An antibody Fv on a GYD domain: how substitutions changed the modelled interface

The surface covered by this binder has two faces. One is a stretch of helix rich in arginine, with a glutamate among the positive charges. The other is a patch of strand where greasy side chains lie beside a lysine and a glutamate. The chain's first residue and a glycine in a loop complete the site. The target is a GYD domain-containing protein from a Chloroflexota bacterium, and the binder is an antibody Fv, a paired heavy-chain and light-chain variable domain. Every structure and every verdict on binding below was computed; none was measured.

Target sequence: MPVYVSLINLTDQGAKSIKDDPARVRAASRIAEREGCKMLAEWWTMGPYDAIMITEAPDDETINRFLLGAARQGNIRTVTLRAFTPDEIANILARLE

Starting design, heavy chain then light chain: VH: EVQLVESGGGLVQPGGSLRLSCAASGFKSGYLDSHWVRQAPGKGLEWVGLIKPFTLETIYDPKFQDRATISADNSKNTAYLQMNSLRAEDTAVYYCAREYKGNLAYWGQGTLVTVSS VL: DIQMTQSPSSLSASVGDRVTITCRASRDIEDFLNWYQQKPGKAPKVLIYYADELEEGVPSRFSGSGSGTDYTLTISSLQPEDFATYYCLQDLDETYTFGQGTKVEIK

Structure prediction before any mutation:
Amino acid sequence: MPVYVSLINLTDQGAKSIKDDPARVRAASRIAEREGCKMLAEWWTMGPYDAIMITEAPDDETINRFLLGAARQGNIRTVTLRAFTPDEIANILARLE
Amino acid sequence: EVQLVESGGGLVQPGGSLRLSCAASGFKSGYLDSHWVRQAPGKGLEWVGLIKPFTLETIYDPKFQDRATISADNSKNTAYLQMNSLRAEDTAVYYCAREYKGNLAYWGQGTLVTVSS
Amino acid sequence: DIQMTQSPSSLSASVGDRVTITCRASRDIEDFLNWYQQKPGKAPKVLIYYADELEEGVPSRFSGSGSGTDYTLTISSLQPEDFATYYCLQDLDETYTFGQGTKVEIK
């Protein structure tokens, strides 16, 4: 099952209500689970992004539907990367010519 | 077809230890939380604890926290339960389960541990 | 430390009866309640999650209701295969707690 890394910035709205963010993460996790996604980790960060989220999802459509649902709440903006595990990258490299 | 198989049950003396394994196969997800649940003969279900395989974080029922250790080997897709200082009341069938979509959707067959004095 | 009190501990019923089983939590569990069925010698099977969501493949005669501290499992018309023990489980935060179980027996 594919894994995704989302780089997250809070909007002005999200930053003003930052104390609510742990509850928002719990709610998002429950929504993701109903779609067959699993929120594997979230860390709040300093630097160019405010948080990072790691999610396992069935396919690109499913994770994108979840991410669009989160974005329409107005608290976050995301940049999302399709990640490959060590086993997945090893399999890809074994097929290089 | 998804499968969970417990092993490591059997007869143990009081004061002894158990180490149970839960081997998973056929799962599309690599990171479902693994739970241990036990059931004494003729009694109800009792949640022991869980492990989150991505972070290896563990959470226990306070009743077991001092003597239970849950671990995982992600390379073998296997979770473990170790319990020490066993007593007769620890006699039970021990189930592993995996959480999916917010519930314990997948269960093993259970393995019996008998603590006889 | 959320305690779950399930009632009754057992009941006798006939095929076709409407059966209700209740769980009471020691505090508000915000609909984080699941219902499981267990037959003798078998692992439990989930019926209901999030208080009222029916698991895929579970017959529609099973339904869940309630909120806050009080939750109910209803079997609208009991079938022969429904004679089993039923458990509620709270999964609000971090620790999980089963109710004591309700054995449904044939009258």
């Amino acid at each position: 099952m594919p894994v995704y890394v989302s780089l997250i910035n809070l909007t002005d709205q999200g930053a003003k209500s930052i104390k609510d963010d742990p509850a928002r993460v719990r709610a998002a996790s429950r929504i993701a689970e109903r779609e067959g996604c699993k929120m594997l980790a979230e860390w709040w960060t300093m630097g160019p992004y405010d948080a990072i989220m790691i999610t396992e999802a069935p396919d690109d459509e499913t994770i994108n539907r979840f991410l669009l649902g989160a974005a329409r709440q107005g608290n976050i903006r995301t940049v999302t990367l399709r990640a490959f595990t060590p086993d997945e990258i090893a399999n890809i490299l074994a097929r290089l010519e | 077809e998804v499968q969970l198989v417990e092993s490591g049950g059997g007869l143990v003396q009081p004061g002894g230890s158990l180490r149970l394994s839960c081997a998973a196969s056929g799962f599309k997800s690599g990171y479902l939380d693994s739970h241990w649940v036990r059931q004494a003969p003729g009694k109800g279900l009792e949640w022991v604890g869980l492990i989150k395989p991505f972070t290896l974080e563990t959470i226990y029922d306070p009743k077991f926290q001092d003597r239970a250790t849950i671990s995982a080997d992600n390379s073998k897709n296997t979770a473990y339960l170790q319990m020490n200082s066993l007593r007769a009341e620890d006699t039970a069938v021990y189930y592993c389960a995996r959480e999916y979509k917010g519930n314990l959707a997948y269960w093993g067959q259970g393995t019996l541990v008998t603590v006889s004095s | 430390d959320i305690q779950m009190t399930q009632s009754p501990s057992s009941l006798s019923a006939s095929v076709g009866d409407r059966v209700t089983i209740t769980c009471r939590a020691s505090r508000d569990i915000e609909d984080f309640l699941n219902w499981y069925q267990q037959k003798p010698g078998k692992a439990p099977k989930v019926l209901i999650y999030y208080a009222d969501e029916l698991e895929e493949g579970v017959p529609s005669r099973f339904s869940g209701s309630g909120s806050g501290t009080d939750y109910t499992l209803t079997i609208s018309s009991l079938q022969p295969e429904d004679f089993a023990t039923y458990y509620c489980l709270q999964d609000l935060d971090e620790t999980y707690t089963f109710g004591q179980g309700t054995k449904v027996e044939i009258k």

Residues are numbered sequentially along each chain. In the starting model, the heavy chain covered the strands: Tyr31 lay against target Leu40 and Glu56, Phe54 against Leu40, Ala41 and Ile54, and Asp33 formed a salt bridge with Lys38. Its third loop (CDR-H3) reached the helix and nearby loop, with Glu99 close to the like-charged target Glu33 and Tyr100 against Gly36. The light chain met the helix through Phe32 on Arg30 and Tyr50 on Arg34. Each mutant below was built on the working design, the best one so far, and compared with it.

Mutant 1. Heavy-chain Gly102 to Asn, light-chain Phe32 to Leu and light-chain Tyr50 to Lys together probably impaired binding severely, so the working design stayed as it was. Gly102, in CDR-H3, had only grazed target Glu33, while the two light-chain aromatics lay on Arg30 and Arg34. The model gave no reliable placement for the mutant, so its new contacts cannot be described. Lys50 would have put a positive charge near arginines, a plausible problem, but the three effects cannot be separated.

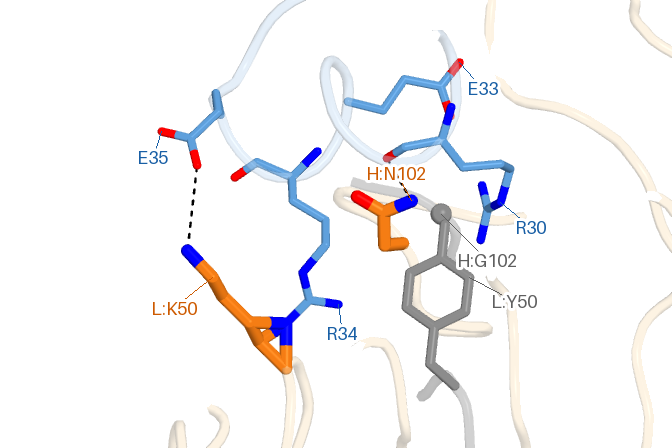
Heavy-chain Gly102 to Asn and light-chain Tyr50 to Lys near target Arg30, Glu33, Arg34 and Glu35, with old side chains in gray, new ones in orange and target residues in blue. Dashes in these pictures mark polar contacts in a single prediction; a bond that most other predictions lack is treated as absent in the text.

Mutant 2. Applied to this binder, heavy-chain Lys28 to Phe, heavy-chain Tyr31 to Met and light-chain Leu92 to Ala were together predicted to be highly detrimental to binding the target. None was kept. Lys28 had paired backbone to backbone with target Met1, Tyr31 had covered Leu40 and Glu56, and Leu92 had made slight contact with Arg30. Again no dependable pose emerged. Losing the aromatic ring at 31 may have contributed, but this mutant cannot show which substitution mattered.

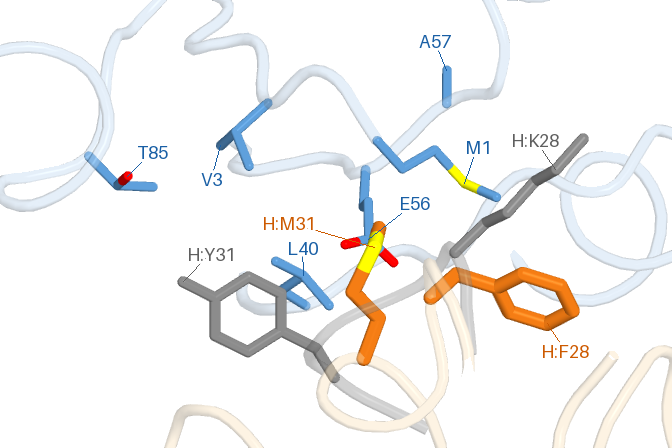
Heavy-chain Tyr31 to Met and Lys28 to Phe, laid onto the earlier design's pose, near target Met1, Val3, Leu40, Glu56, Ala57 and Thr85.

Mutant 3. Here is the call for heavy-chain Glu99 to Arg: predicted binding was up, and the substitution was carried forward. Residue 99 sits in CDR-H3, facing the helix. The old glutamate lay close to target Glu33, negative beside negative. The new arginine formed a salt bridge with that same residue. Exchanging repulsion for attraction is the likely reason.

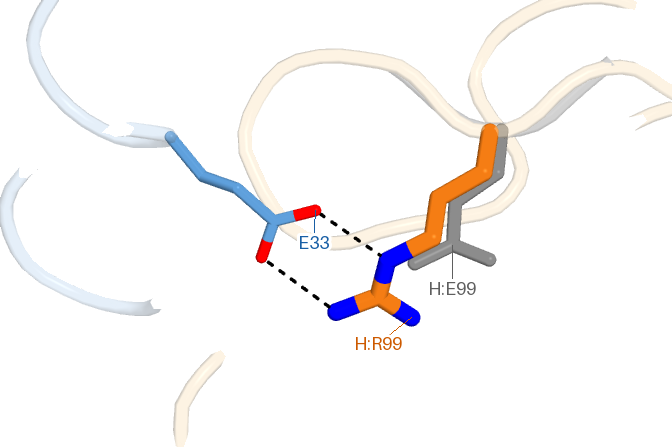
Heavy-chain Glu99 to Arg beside target Glu33.

Mutant 4. Heavy-chain Tyr31 to Leu probably impaired binding, and the working design kept its tyrosine. This CDR-H1 residue still touched target Leu40 and Glu56 as leucine. Elsewhere, the backbone hydrogen bond from heavy-chain Gly30 to Glu56 disappeared, as did the packing of light-chain Tyr50 on Arg34, while light-chain Phe32 gained contact with Arg26. Leucine is greasy but smaller than tyrosine and has neither ring nor hydroxyl, so it probably covered this mixed patch less well.

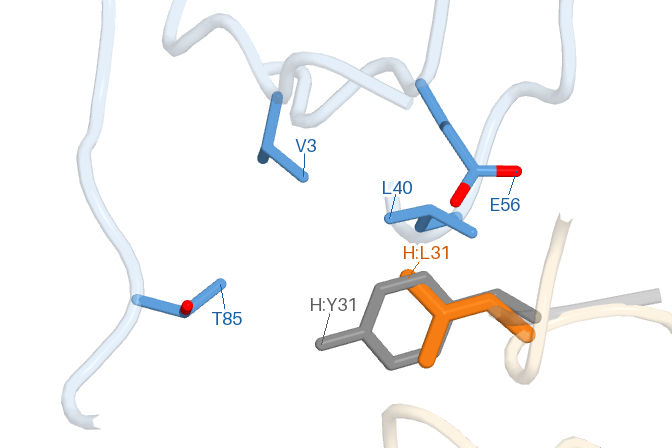
Heavy-chain Tyr31 to Leu near target Val3, Leu40, Glu56 and Thr85.

Mutant 5. Applied to this binder, light-chain Asp31 to Asn was predicted to be neutral for binding the target, and it was not adopted. Residue 31, in CDR-L1, had no steady contact with the target before or after. Nearby contacts shifted: heavy-chain Arg99 now also packed against Glu33, and the backbone of light-chain Leu92 hydrogen-bonded to Arg30, while light-chain Tyr50 lost its packing on Arg30. Removing a charge that touched nothing steadily probably mattered little.

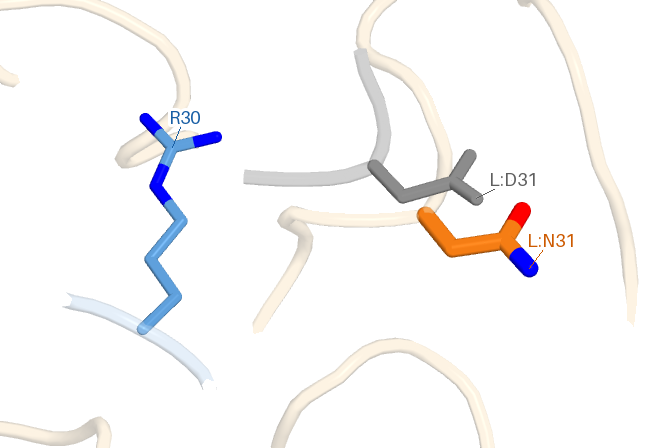
Light-chain Asp31 to Asn, with target Arg30 shown.

Mutant 6. Here is the call for heavy-chain Tyr100 to Arg: predicted binding was down, and the tyrosine stayed. In CDR-H3, Tyr100 had rested against target Gly36. The arginine side chain instead made a hydrogen bond to the backbone of Gly36. That new bond evidently did not compensate in the prediction, perhaps because the broad aromatic surface was lost.

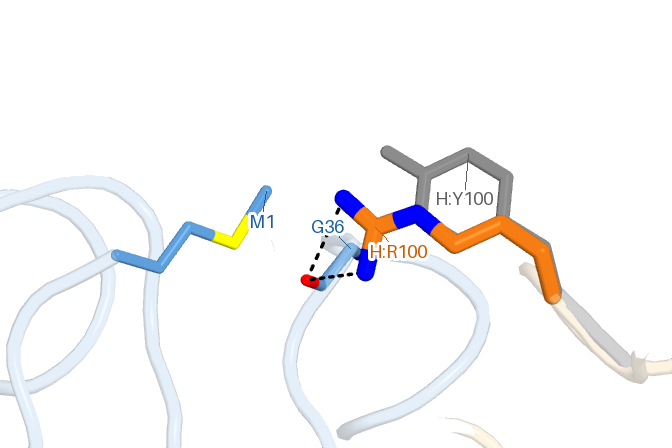
Heavy-chain Tyr100 to Arg near target Met1 and Gly36.

Mutant 7. Light-chain Glu53 to Asp probably made no difference to binding, and the glutamate was retained. This CDR-L2 residue held a salt bridge with target Arg34 in both versions. Heavy-chain Lys28 also gained packing on Met1, without a visible benefit. Aspartate is one carbon shorter but carries the same charge, which probably explains the tie.

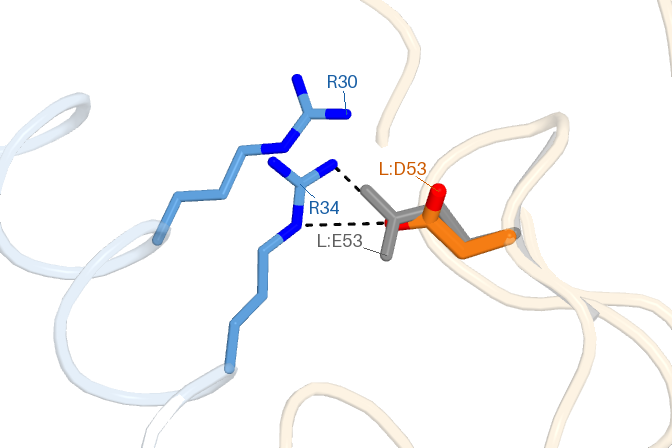
Light-chain Glu53 to Asp near target Arg30 and Arg34.

Mutant 8. Applied to this binder, light-chain Tyr50 to Glu was predicted to be beneficial for binding the target, and it joined the working design. In CDR-L2, the tyrosine had packed on target Arg30 and Arg34 and hydrogen-bonded to Glu33. The glutamate gave up those contacts for a salt bridge with Arg34. Light-chain Asp91 also gained a salt bridge and a backbone hydrogen bond to Arg30, though heavy-chain Arg99 now lay near that like-charged arginine. A negative side chain probably suits this positive stretch of helix better.

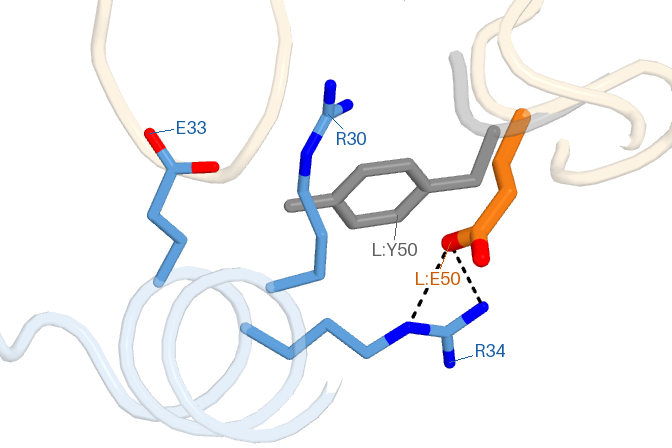
Light-chain Tyr50 to Glu near target Arg30, Glu33 and Arg34.

Mutant 9. Here is the call for heavy-chain Asp33 to Phe, heavy-chain Arg99 to Ser and light-chain Asp91 to Glu combined: predicted binding was far down, and all three were dropped. Before the change, Asp33 paired with target Lys38, Arg99 with Glu33 and Asp91 with Arg30. The mutant had no trustworthy pose. Phenylalanine and serine cannot supply the charges they replaced, a probable cause, whereas glutamate at 91 kept its charge. The shares remain unknown.

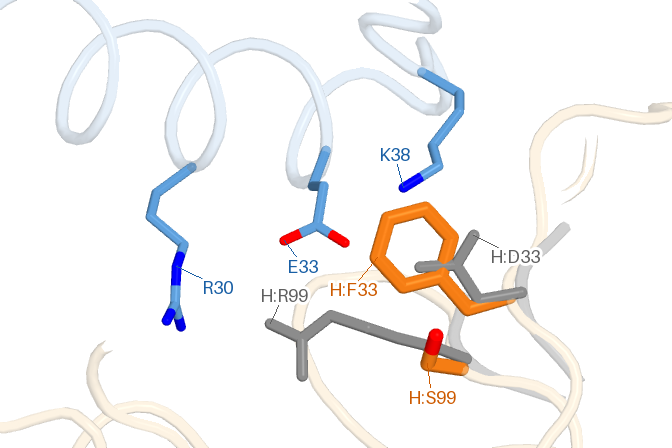
Heavy-chain Asp33 to Phe and Arg99 to Ser, laid onto the earlier design's pose, near target Arg30, Glu33 and Lys38.

Mutant 10. Heavy-chain Tyr31 to Phe, Asp33 to Glu and Tyr100 to Met together probably impaired binding severely, and the working design was unchanged. The originals had covered target Leu40 and Glu56, bridged to Lys38 and rested on Gly36, respectively. No confident arrangement replaced them. Two of the changes were conservative, one keeping the ring and the other the charge, so the contacts do not explain the size of the loss.

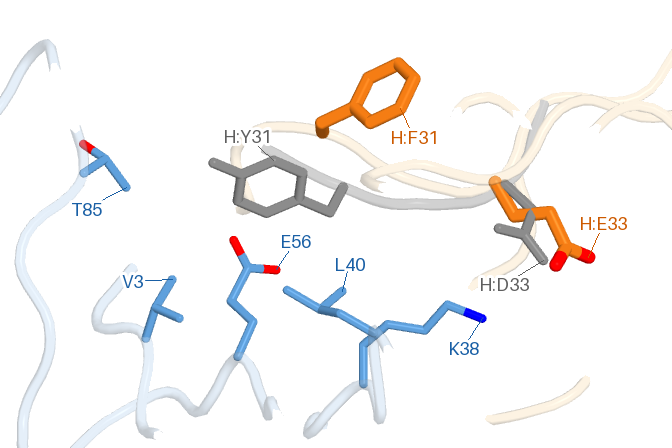
Heavy-chain Tyr31 to Phe and Asp33 to Glu, laid onto the earlier design's pose, near target Val3, Lys38, Leu40, Glu56 and Thr85.

Mutant 11. Applied to this binder, heavy-chain Gly30 to Lys, light-chain Phe32 to Tyr and light-chain Leu92 to Asp were together predicted to be beneficial for binding the target. All three were carried forward. Lys30 kept the backbone hydrogen bond to target Glu56, and Tyr32 kept the aromatic packing on Arg30. Asp92 lost Leu92's backbone hydrogen bond to Arg30 and made only slight contact there. Added charges facing opposite ones, lysine near Glu56 and aspartate near Arg30, may have helped, but credit cannot be divided.

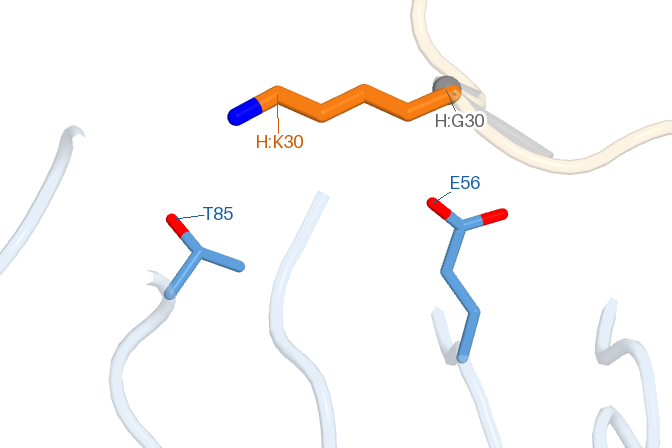
Heavy-chain Gly30 to Lys near target Glu56 and Thr85.

Mutant 12. Here is the call for light-chain Thr95 to Pro: predicted binding was flat, and the threonine stayed. Residue 95, in CDR-L3, made no steady contact in either form. The salt bridge between light-chain Glu53 and target Arg34 was lost, yet the prediction hardly moved, possibly because Glu50 also serves that arginine.

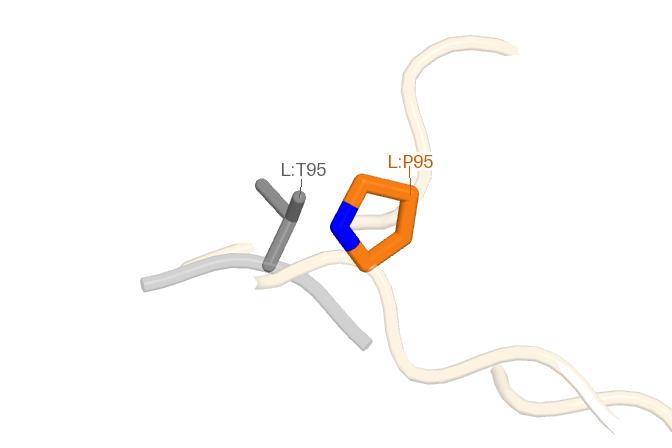
Light-chain Thr95 to Pro, with no target residue close enough to be drawn.

Mutant 13. Heavy-chain Ser29 to Ala, Tyr31 to Leu and Asp33 to Asn together probably impaired binding severely, and none was kept. All three lie in CDR-H1. Ser29 had touched target Met1 and hydrogen-bonded to Glu56, Tyr31 had packed on Leu40, and Asp33 had bridged to Lys38. No reliable pose remained. Alanine lacks serine's hydroxyl and asparagine lacks aspartate's charge, so lost polar contacts may have added to the harm seen earlier with Leu31 alone.

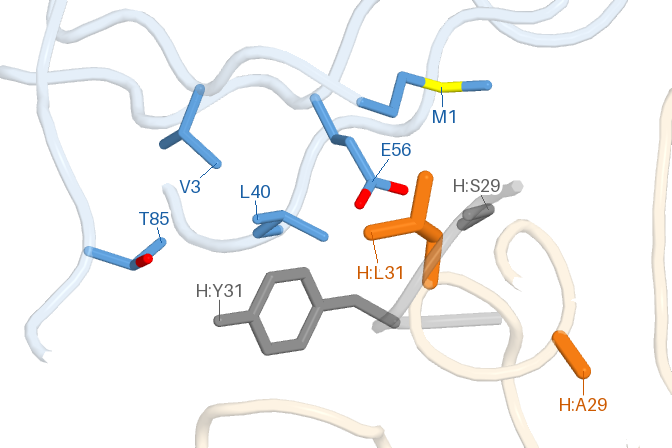
Heavy-chain Tyr31 to Leu and Ser29 to Ala, laid onto the earlier design's pose, near target Met1, Val3, Leu40, Glu56 and Thr85.

Mutant 14. Applied to this binder, heavy-chain Leu56 to Gly was predicted to be neutral for binding the target, and the leucine remained. This CDR-H2 residue had no steady target contact, and neither did its replacement. Removing a side chain that was not touching the target probably cost little.

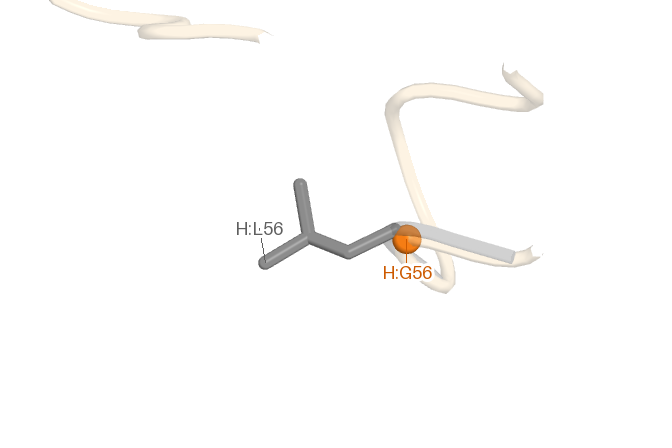
Heavy-chain Leu56 to Gly, with no target residue close enough to be drawn.

Mutant 15. Here is the call for heavy-chain Arg99 to Asp: predicted binding was far down, and the arginine was kept. Arg99 had packed on target Glu33 and formed a salt bridge with it, despite lying near Arg30. The aspartate instead sat close to Glu33 with the same charge, and heavy-chain Ser29 lost its packing on Met1. Renewed repulsion at Glu33 is the likely main reason.

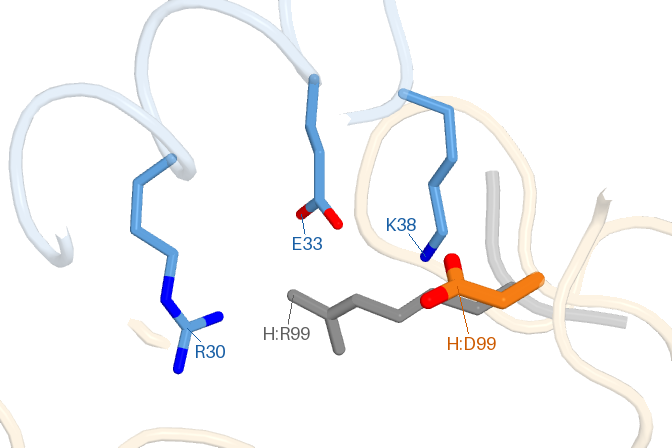
Heavy-chain Arg99 to Asp near target Arg30, Glu33 and Lys38.

The best design overall was therefore the one produced by mutant 11. It carries heavy-chain Lys30 and Arg99 and light-chain Glu50, Tyr32 and Asp92, and its predicted binding was far better than that of the starting design.

Final design, heavy chain then light chain: VH: EVQLVESGGGLVQPGGSLRLSCAASGFKSKYLDSHWVRQAPGKGLEWVGLIKPFTLETIYDPKFQDRATISADNSKNTAYLQMNSLRAEDTAVYYCARRYKGNLAYWGQGTLVTVSS VL: DIQMTQSPSSLSASVGDRVTITCRASRDIEDYLNWYQQKPGKAPKVLIYEADELEEGVPSRFSGSGSGTDYTLTISSLQPEDFATYYCLQDDDETYTFGQGTKVEIK

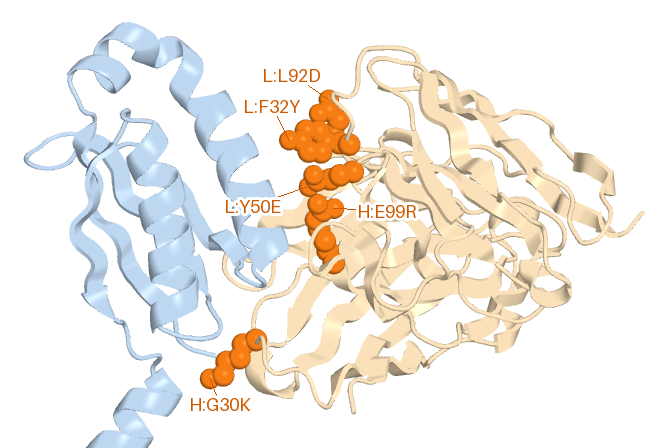
The whole final complex, with the target in pale blue, the binder in pale orange and the side chains that differ from the start as orange spheres.

What this target wants from a binder, as far as the predictions favor anything, is charge matched residue by residue. At heavy-chain 99, facing Glu33, they favor a positive side chain: arginine beat glutamate, and aspartate was far worse than arginine. Against Arg30 and Arg34 they favor acids on the light chain. Glutamate beat tyrosine at 50, either acid served at 53, and Asp91 pairs with Arg30. Lysine at 50 appeared only in a failed group.

On the strands, the predictions favor tyrosine over leucine at heavy-chain 31; methionine and phenylalanine were tried there only in company. At heavy-chain 100, against Gly36, tyrosine was preferred to arginine. Asp33, the partner of Lys38, was replaced only within groups that failed badly, so keeping it is prudent rather than proven. Phe54 covers the greasy patch but was never varied. An aromatic at light-chain 32 fits Arg30, though its evidence also comes from groups.

The clearest thing to avoid is an acid at heavy-chain 99. Light-chain 31 and 95 and heavy-chain 56, which lack steady contacts, tolerated the single changes tried and offer room for other needs.